User: How can a small helical binder cover exposed hydrophobic side chains while also satisfying the charged and polar groups around them? The target is a bacterial SGNH hydrolase-type esterase domain-containing protein.

Target: MDLQEFESVETKQSKLRYLALGDSYTVGEGISKGDSLPYQLVDELAEEGYSFGEPLVIARTGWTTDELIRAMDEKPPEGRYDLVTLLIGVNNQFRGYSLEIYRSEFGELLERSIEYVGSNPACVIVLSIPDWGVTPFAQRMGFERGQISLQIDRFNWINREESELAGVRYVDITAISRRAGDEVNWVAADGLHPSRSMIQAWVEKTLPEAKACLNEK

Starting 67-residue minibinder: SAKEEIIEAAERLAWEKGNQGLGALAVWAREAYENGDNEELLRAFRRMVQYLPRPVAEEAEEILEEG

Co-folded model of the target and the binder:
């Protein structure tokens, strides 16, 4: 490689690519797109010197694991990514999926996520499912808080176990999500979805794992 | 009223489809409607319209265009 080609390659650094997979907790239902999890994470990483393009977000309010899989089948993401986040499963819990079916579908999403990061599973980050049982929405609808929390823990045991077996990073946001019952500033206007401030807290827990992945490249 | 009919349709659809997020949007809209907070009601409608069946969604869109 001559000197001109070497300098051209160095000066044409492409931006890093981020694929965010999930549901309402990823798309940012109830808040602006710029305040959502993928966008706050990219902004924080930019402050740390990591330049990302616009995140590709494959997420929709209400999606279960199989609906996310179907969406990815219908419009497959193109190319490879430097970072993938996966935050899914609350809607499976809400709809009463068996844990066996859920494990199979979550496992498939993990495998797809790993493929998108080019066989580096340490650049896939699973975020645990938030505990919606503490929210004003759950209270207004008369849902049993303890039962919801127990079921969320069961789904998260699967997410953690499958992530650890696959070598995928796991970020526990469930404990901090339980603060959503304390004040209205932790939830969006709909009484269920996280506010900008709650998402910021999730990003603060996610950022070290993202940096660890990016520094190991 | 047309506004309340939209809210009722969202409430019904959320439970029929098991869509928790739409359910939360419907609760938000219901509270705004009952409090007379039209600005907040329109914010809720703007969020929910993509989840509603066509006739109901068109009704909500007309209300949103009226401001």
């Amino acid at each position: 490689m001559d000197l001109q080609e070497f300098e051209s390659v160095e000066t044409k650094q492409s931006k890093l690519r981020y694929l965010a997979l999930g549901d309402s907790y990823t798309v940012g239902e109830g808040i602006s797109k710029g305040d959502s999890l993928p966008y706050q994470l990219v902004d924080e990483l930019a402050e740390e010197g990591y330049s990302f393009g616009e995140p590709l977000v494959i997420a929709r309010t209400g999606w279960t694991t199989d609906e996310l899989i179907r969406a990815m089948d219908e419009k497959p993401p193109e190319g490879r990514y430097d970072l993938v986040t996966l935050l899914i499963g609350v809607n499976n819990q809400f709809r009463g999926y068996s844990l066996e079916i859920y494990r199979s579908e979550f496992g498939e999403l993990l495998e797809r996520s790993i493929e998108y990061v080019g066989s580096n599973p340490a650049c896939v980050i699973v975020l645990s499912i938030p505990d919606w049982g503490v929210t004003p929405f759950a209270q207004r609808m008369g849902f049993e808080r303890g039962q919801i929390s127990l079921q969320i823990d069961r789904f998260n045991w699967i997410n953690r176990e499958e992530s650890e077996l696959a070598g995928v990073r796991y970020v526990d946001i469930t404990a901090i999500s339980r603060r959503a019952g304390d004040e209205v500033n932790w939830v969006a206007a709909d009484g269920l979805h996280p506010s900008r401030s709650m998402i910021q807290a999730w990003v603060e827990k996610t950022l070290p794992e993202a940096k660890a992945c990016l520094n190991e490249k | 009223s047309a506004k309340e009919e939209i809210i009722e349709a969202a409430e019904r659809l959320a439970w029929e489809k098991g869509n928790q997020g739409l359910g939360a949007l419907a609760v938000w809209a219901r509270e705004a409607y009952e409090n007379g907070d039209n600005e907040e009601l329109l914010r809720a409608f703007r969020r929910m319209v993509q989840y509603l069946p066509r006739p109901v969604a068109e009704e909500a869109e007309e209300i949103l265009e009226e401001g």

Advisor: It has to balance burying nonpolar surface against stripping water from polar groups. Every structure and outcome here is computed, not measured.

User: Binder Gly23, in helix 2, only grazes target Phe137. Does p.Gly23Tyr gain or lose affinity compared with the start?

Advisor: It gains predicted affinity and is carried forward. Tyrosine rests against target Phe137 and Met141, probably covering nonpolar surface that glycine leaves open.

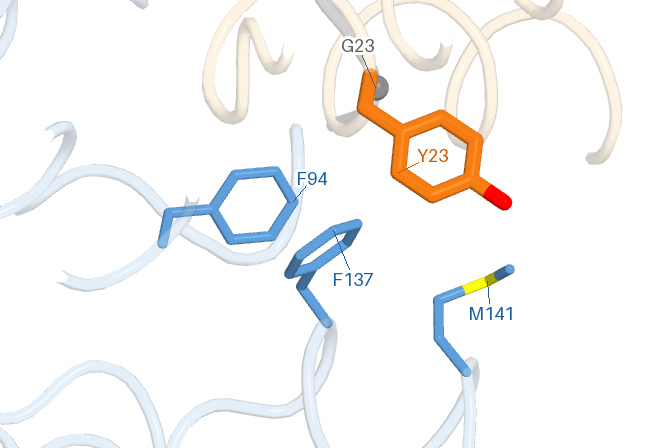
The p.Gly23Tyr site, with the old residue gray, the new orange, and target Phe94, Phe137 and Met141 blue. Only one of the repeated predictions is pictured each time, with dashes for its possible hydrogen bonds; the description keeps to bonds found in a majority of the models.

User: Would p.Tyr23Asn, replacing that ring against target Phe137 and Met141, tighten or loosen the grip?

Advisor: Loosen it greatly, in the prediction. No reliable binding arrangement emerges, plausibly because a short polar amide suits this oily patch poorly. Tyrosine stays.

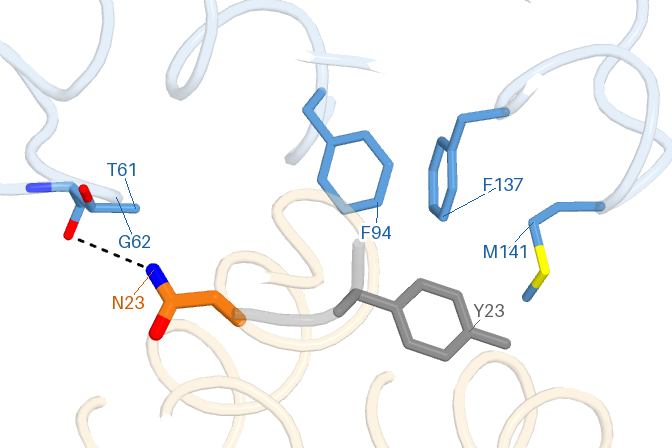
Substitution p.Tyr23Asn near target Phe94, Phe137 and Met141.

User: Binder Tyr51, in helix 3, hydrogen-bonds to target Glu29 and Thr61 and lies against both and Arg60. Could p.Tyr51Phe cost some grip?

Advisor: Yes, the modelled grip loosens sharply, so tyrosine remains. The binder's placement becomes uncertain. Only the hydroxyl is removed, suggesting that its hydrogen bonds anchor this helix.

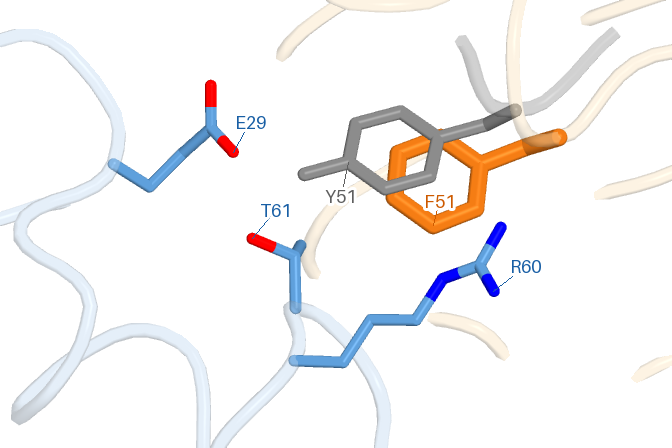
Substitution p.Tyr51Phe beside target Glu29, Arg60 and Thr61.

User: Binder Lys17, in helix 1, brushes target Arg95. Does p.Lys17Trp gain or lose affinity against the best design so far?

Advisor: Neither; predicted affinity is about the same, and lysine stays. Tryptophan also just brushes that arginine, apparently adding little. Elsewhere, binder Leu25 loses its packing against target Glu29, as does binder Arg47 against target Ile31.

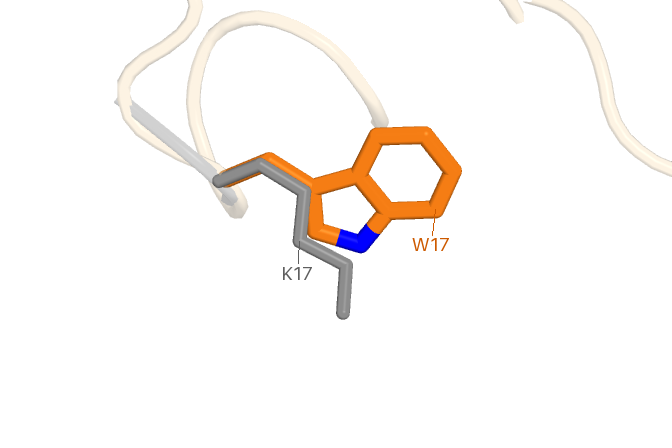
Substitution p.Lys17Trp, with no target residue close enough to draw.

User: Binder Ala24, in helix 2, nestles against target Phe137, Asp190 and Leu192. Would p.Ala24Met tighten or loosen the grip?

Advisor: Loosen it severely, by prediction, leaving no dependable complex. Methionine is hydrophobic but probably too long for the space, so alanine is kept.

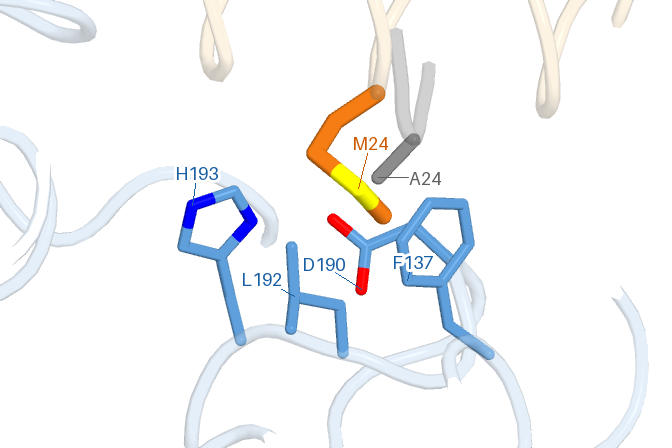
Substitution p.Ala24Met among target Phe137, Asp190, Leu192 and His193.

User: Could p.Ala24Gln, amid those same target residues, cost some grip?

Advisor: Yes, the computed grip is far looser, again without a trustworthy placement. Polar and nonpolar replacements both fail, which points to size as the constraint. Alanine stays.

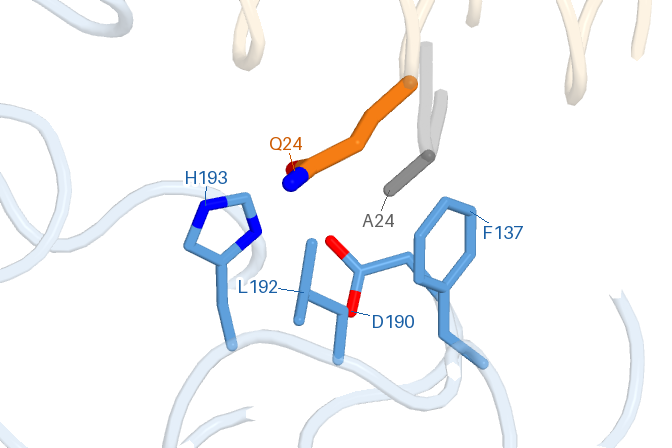
Substitution p.Ala24Gln among target Phe137, Asp190, Leu192 and His193.

User: Binder Val27, in helix 2, touches target Met141. Explain whether p.Val27Leu gains or loses affinity.

Advisor: It gains predicted affinity, giving the best design so far. Leucine meets both target Phe137 and Met141, likely because it reaches farther. Binder Gln20 also picks up contact with target Phe137.

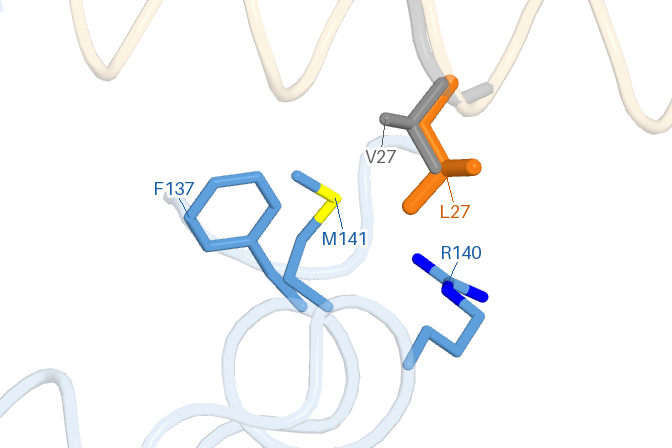
Substitution p.Val27Leu beside target Phe137, Arg140 and Met141.

User: That Gln20, in helix 2, sits against target Phe94, Trp132, Phe137 and Leu192. Would p.Gln20Leu tighten or loosen the grip?

Advisor: Tighten it, the prediction says, and leucine is adopted. It keeps the same neighbours, all hydrophobic, so the benefit may come from no longer burying a polar amide among them.

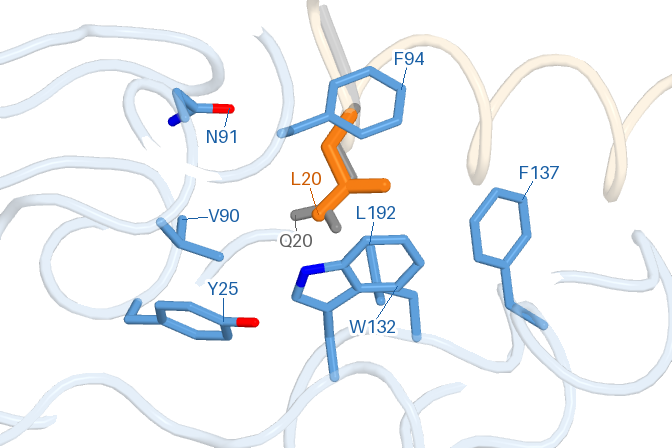
Substitution p.Gln20Leu with target residues including Phe94, Trp132, Phe137 and Leu192.

User: Binder Gln50, in helix 3, makes a backbone hydrogen bond to target Arg60. Could p.Gln50Lys cost some grip?

Advisor: No, the expected grip stays much as before, and glutamine is retained. Lysine makes the same bond, presumably because a backbone interaction depends little on the side chain.

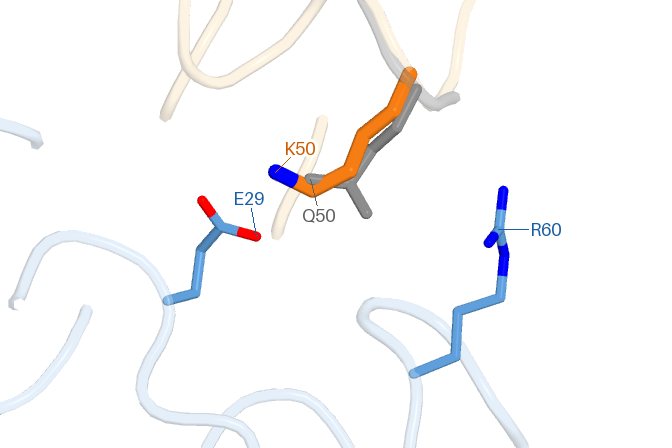
Substitution p.Gln50Lys near target Glu29 and Arg60.

User: Binder Arg47, in helix 3, lies against target Gly30 and Ile31 and hydrogen-bonds to the latter's backbone. Does p.Arg47Tyr gain or lose affinity?

Advisor: Neither; modelled affinity is roughly conserved, so arginine stays. Tyrosine loses the hydrogen bond but rests on target Gly30, where its broad ring may compensate.

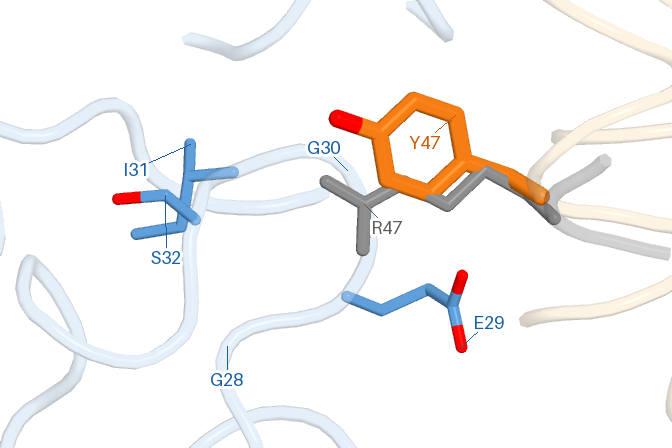
Substitution p.Arg47Tyr along target Gly28 to Ser32.

User: Binder Leu25, in helix 2, contacts target Glu29 and Asp190. Would p.Leu25Lys tighten or loosen the grip?

Advisor: Loosen it drastically, as computed, so leucine remains. Lysine might seem suited to two acidic neighbours, but no credible complex emerges to explain the loss. Perhaps its charge would be partly buried without forming a good salt bridge.

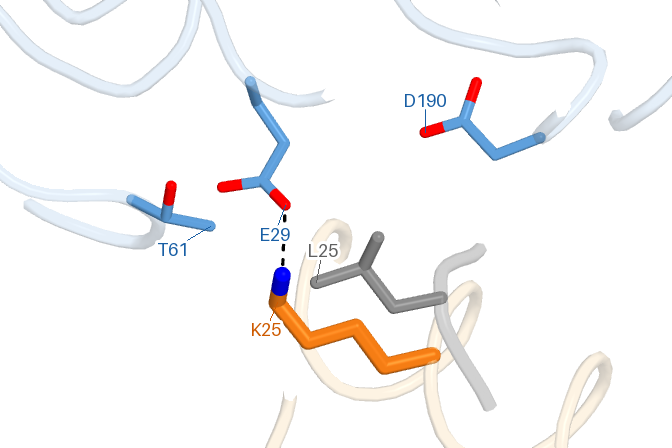
Substitution p.Leu25Lys near target Glu29, Thr61 and Asp190.

User: Could p.Arg47Leu, replacing the arginine that holds target Gly30 and Ile31, cost some grip?

Advisor: Yes, the predicted grip loosens, and arginine is kept. Leucine only skims target Glu29 and Gly30, apparently offering this loop neither a hydrogen bond nor a ring's broad face.

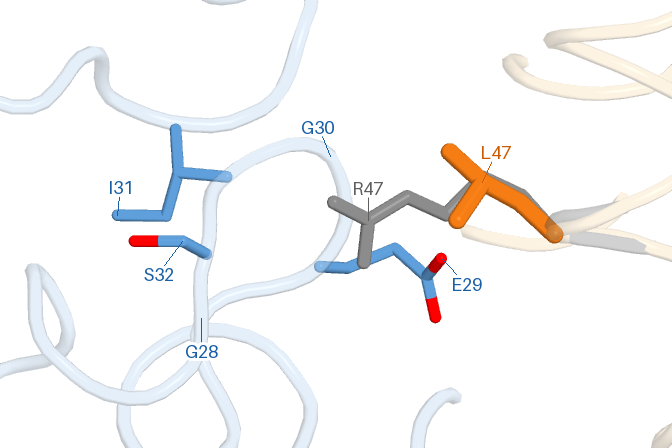
Substitution p.Arg47Leu along target Gly28 to Ser32.

User: Binder Trp15, in helix 1, has no consistent target contact. Explain whether p.Trp15Phe gains or loses affinity.

Advisor: Neither; computed affinity hardly changes. Phenylalanine finds no lasting partner either, which probably explains the indifference. Tryptophan stays.

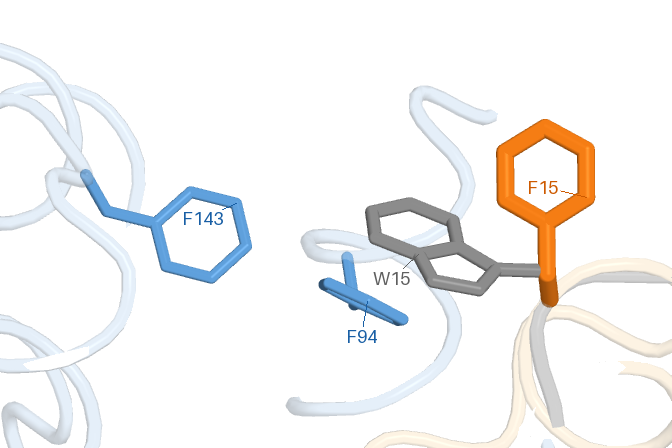
Substitution p.Trp15Phe with target Phe94 and Phe143.

User: Binder Tyr23 still covers target Phe137 and Met141. Would p.Tyr23Leu tighten or loosen the grip?

Advisor: Tighten it, by prediction, making this the best design so far. Leucine keeps both contacts, while binder Trp15 now meets target Phe143 and binder Leu20 gains a backbone hydrogen bond to target Asn91. A smaller side chain that remains hydrophobic may let the binder settle closer.

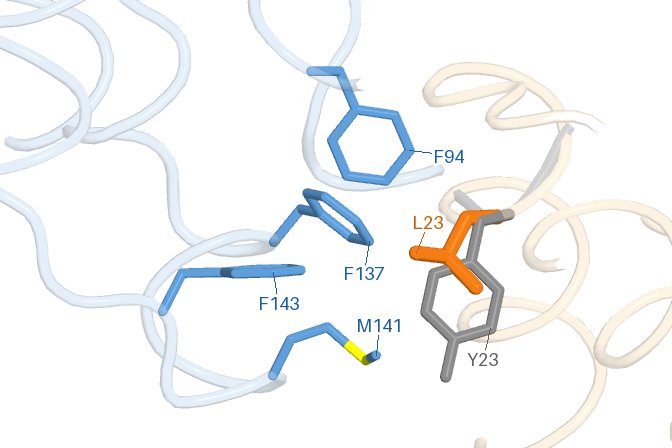
Substitution p.Tyr23Leu near target Phe94, Phe137, Met141 and Phe143.

User: Binder Arg47 still engages target Gly30 and Ile31. Could p.Arg47Gln cost some grip?

Advisor: No, the modelled grip is about as before, and arginine remains. Glutamine hydrogen-bonds to the backbone of target Gly30 instead, seemingly an adequate alternative hold on the loop.

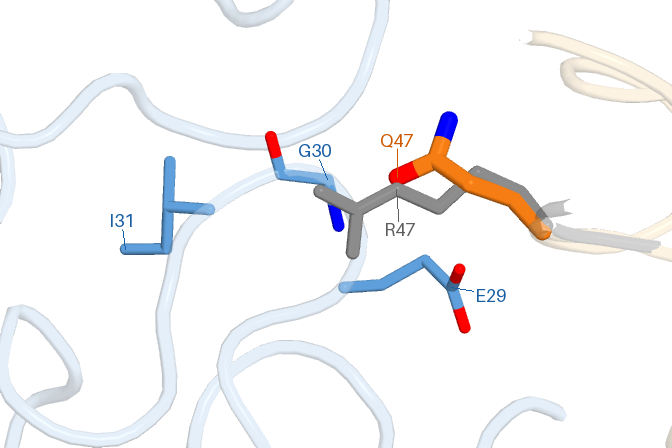
Substitution p.Arg47Gln beside target Glu29, Gly30 and Ile31.

User: Which design comes out best overall?

Advisor: The one combining p.Gln20Leu, p.Gly23Leu and p.Val27Leu, which is predicted to bind far better than the start, with a confidently modelled interface.

Its sequence: SAKEEIIEAAERLAWEKGNLGLLALALWAREAYENGDNEELLRAFRRMVQYLPRPVAEEAEEILEEG

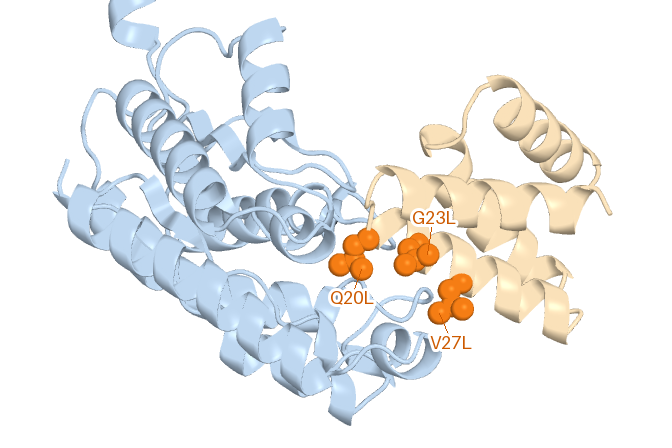
The whole final complex, target pale blue and binder pale orange, with side chains that differ from the start as orange spheres.

User: What does this target want from a binder?

Advisor: The predictions favor a hydrophobic face on helix 2, with leucines at binder positions 20, 23 and 27 covering the patch around target Phe137. They favor a small alanine at binder position 24, leucine at 25, and tyrosine at 51, whose hydroxyl can bond to target Glu29 and Thr61. Binder position 47 accepts arginine, glutamine or tyrosine, while 15, 17 and 50 tolerate the substitutions tried. Binder Trp28 against target Ala189 and Asp190, and the salt bridge from binder Glu31 to target Arg140, are present but untested.

In the binder, the predictions argue against long side chains at 24, glycine or asparagine at 23, lysine at 25, leucine at 47, and removing the hydroxyl at 51.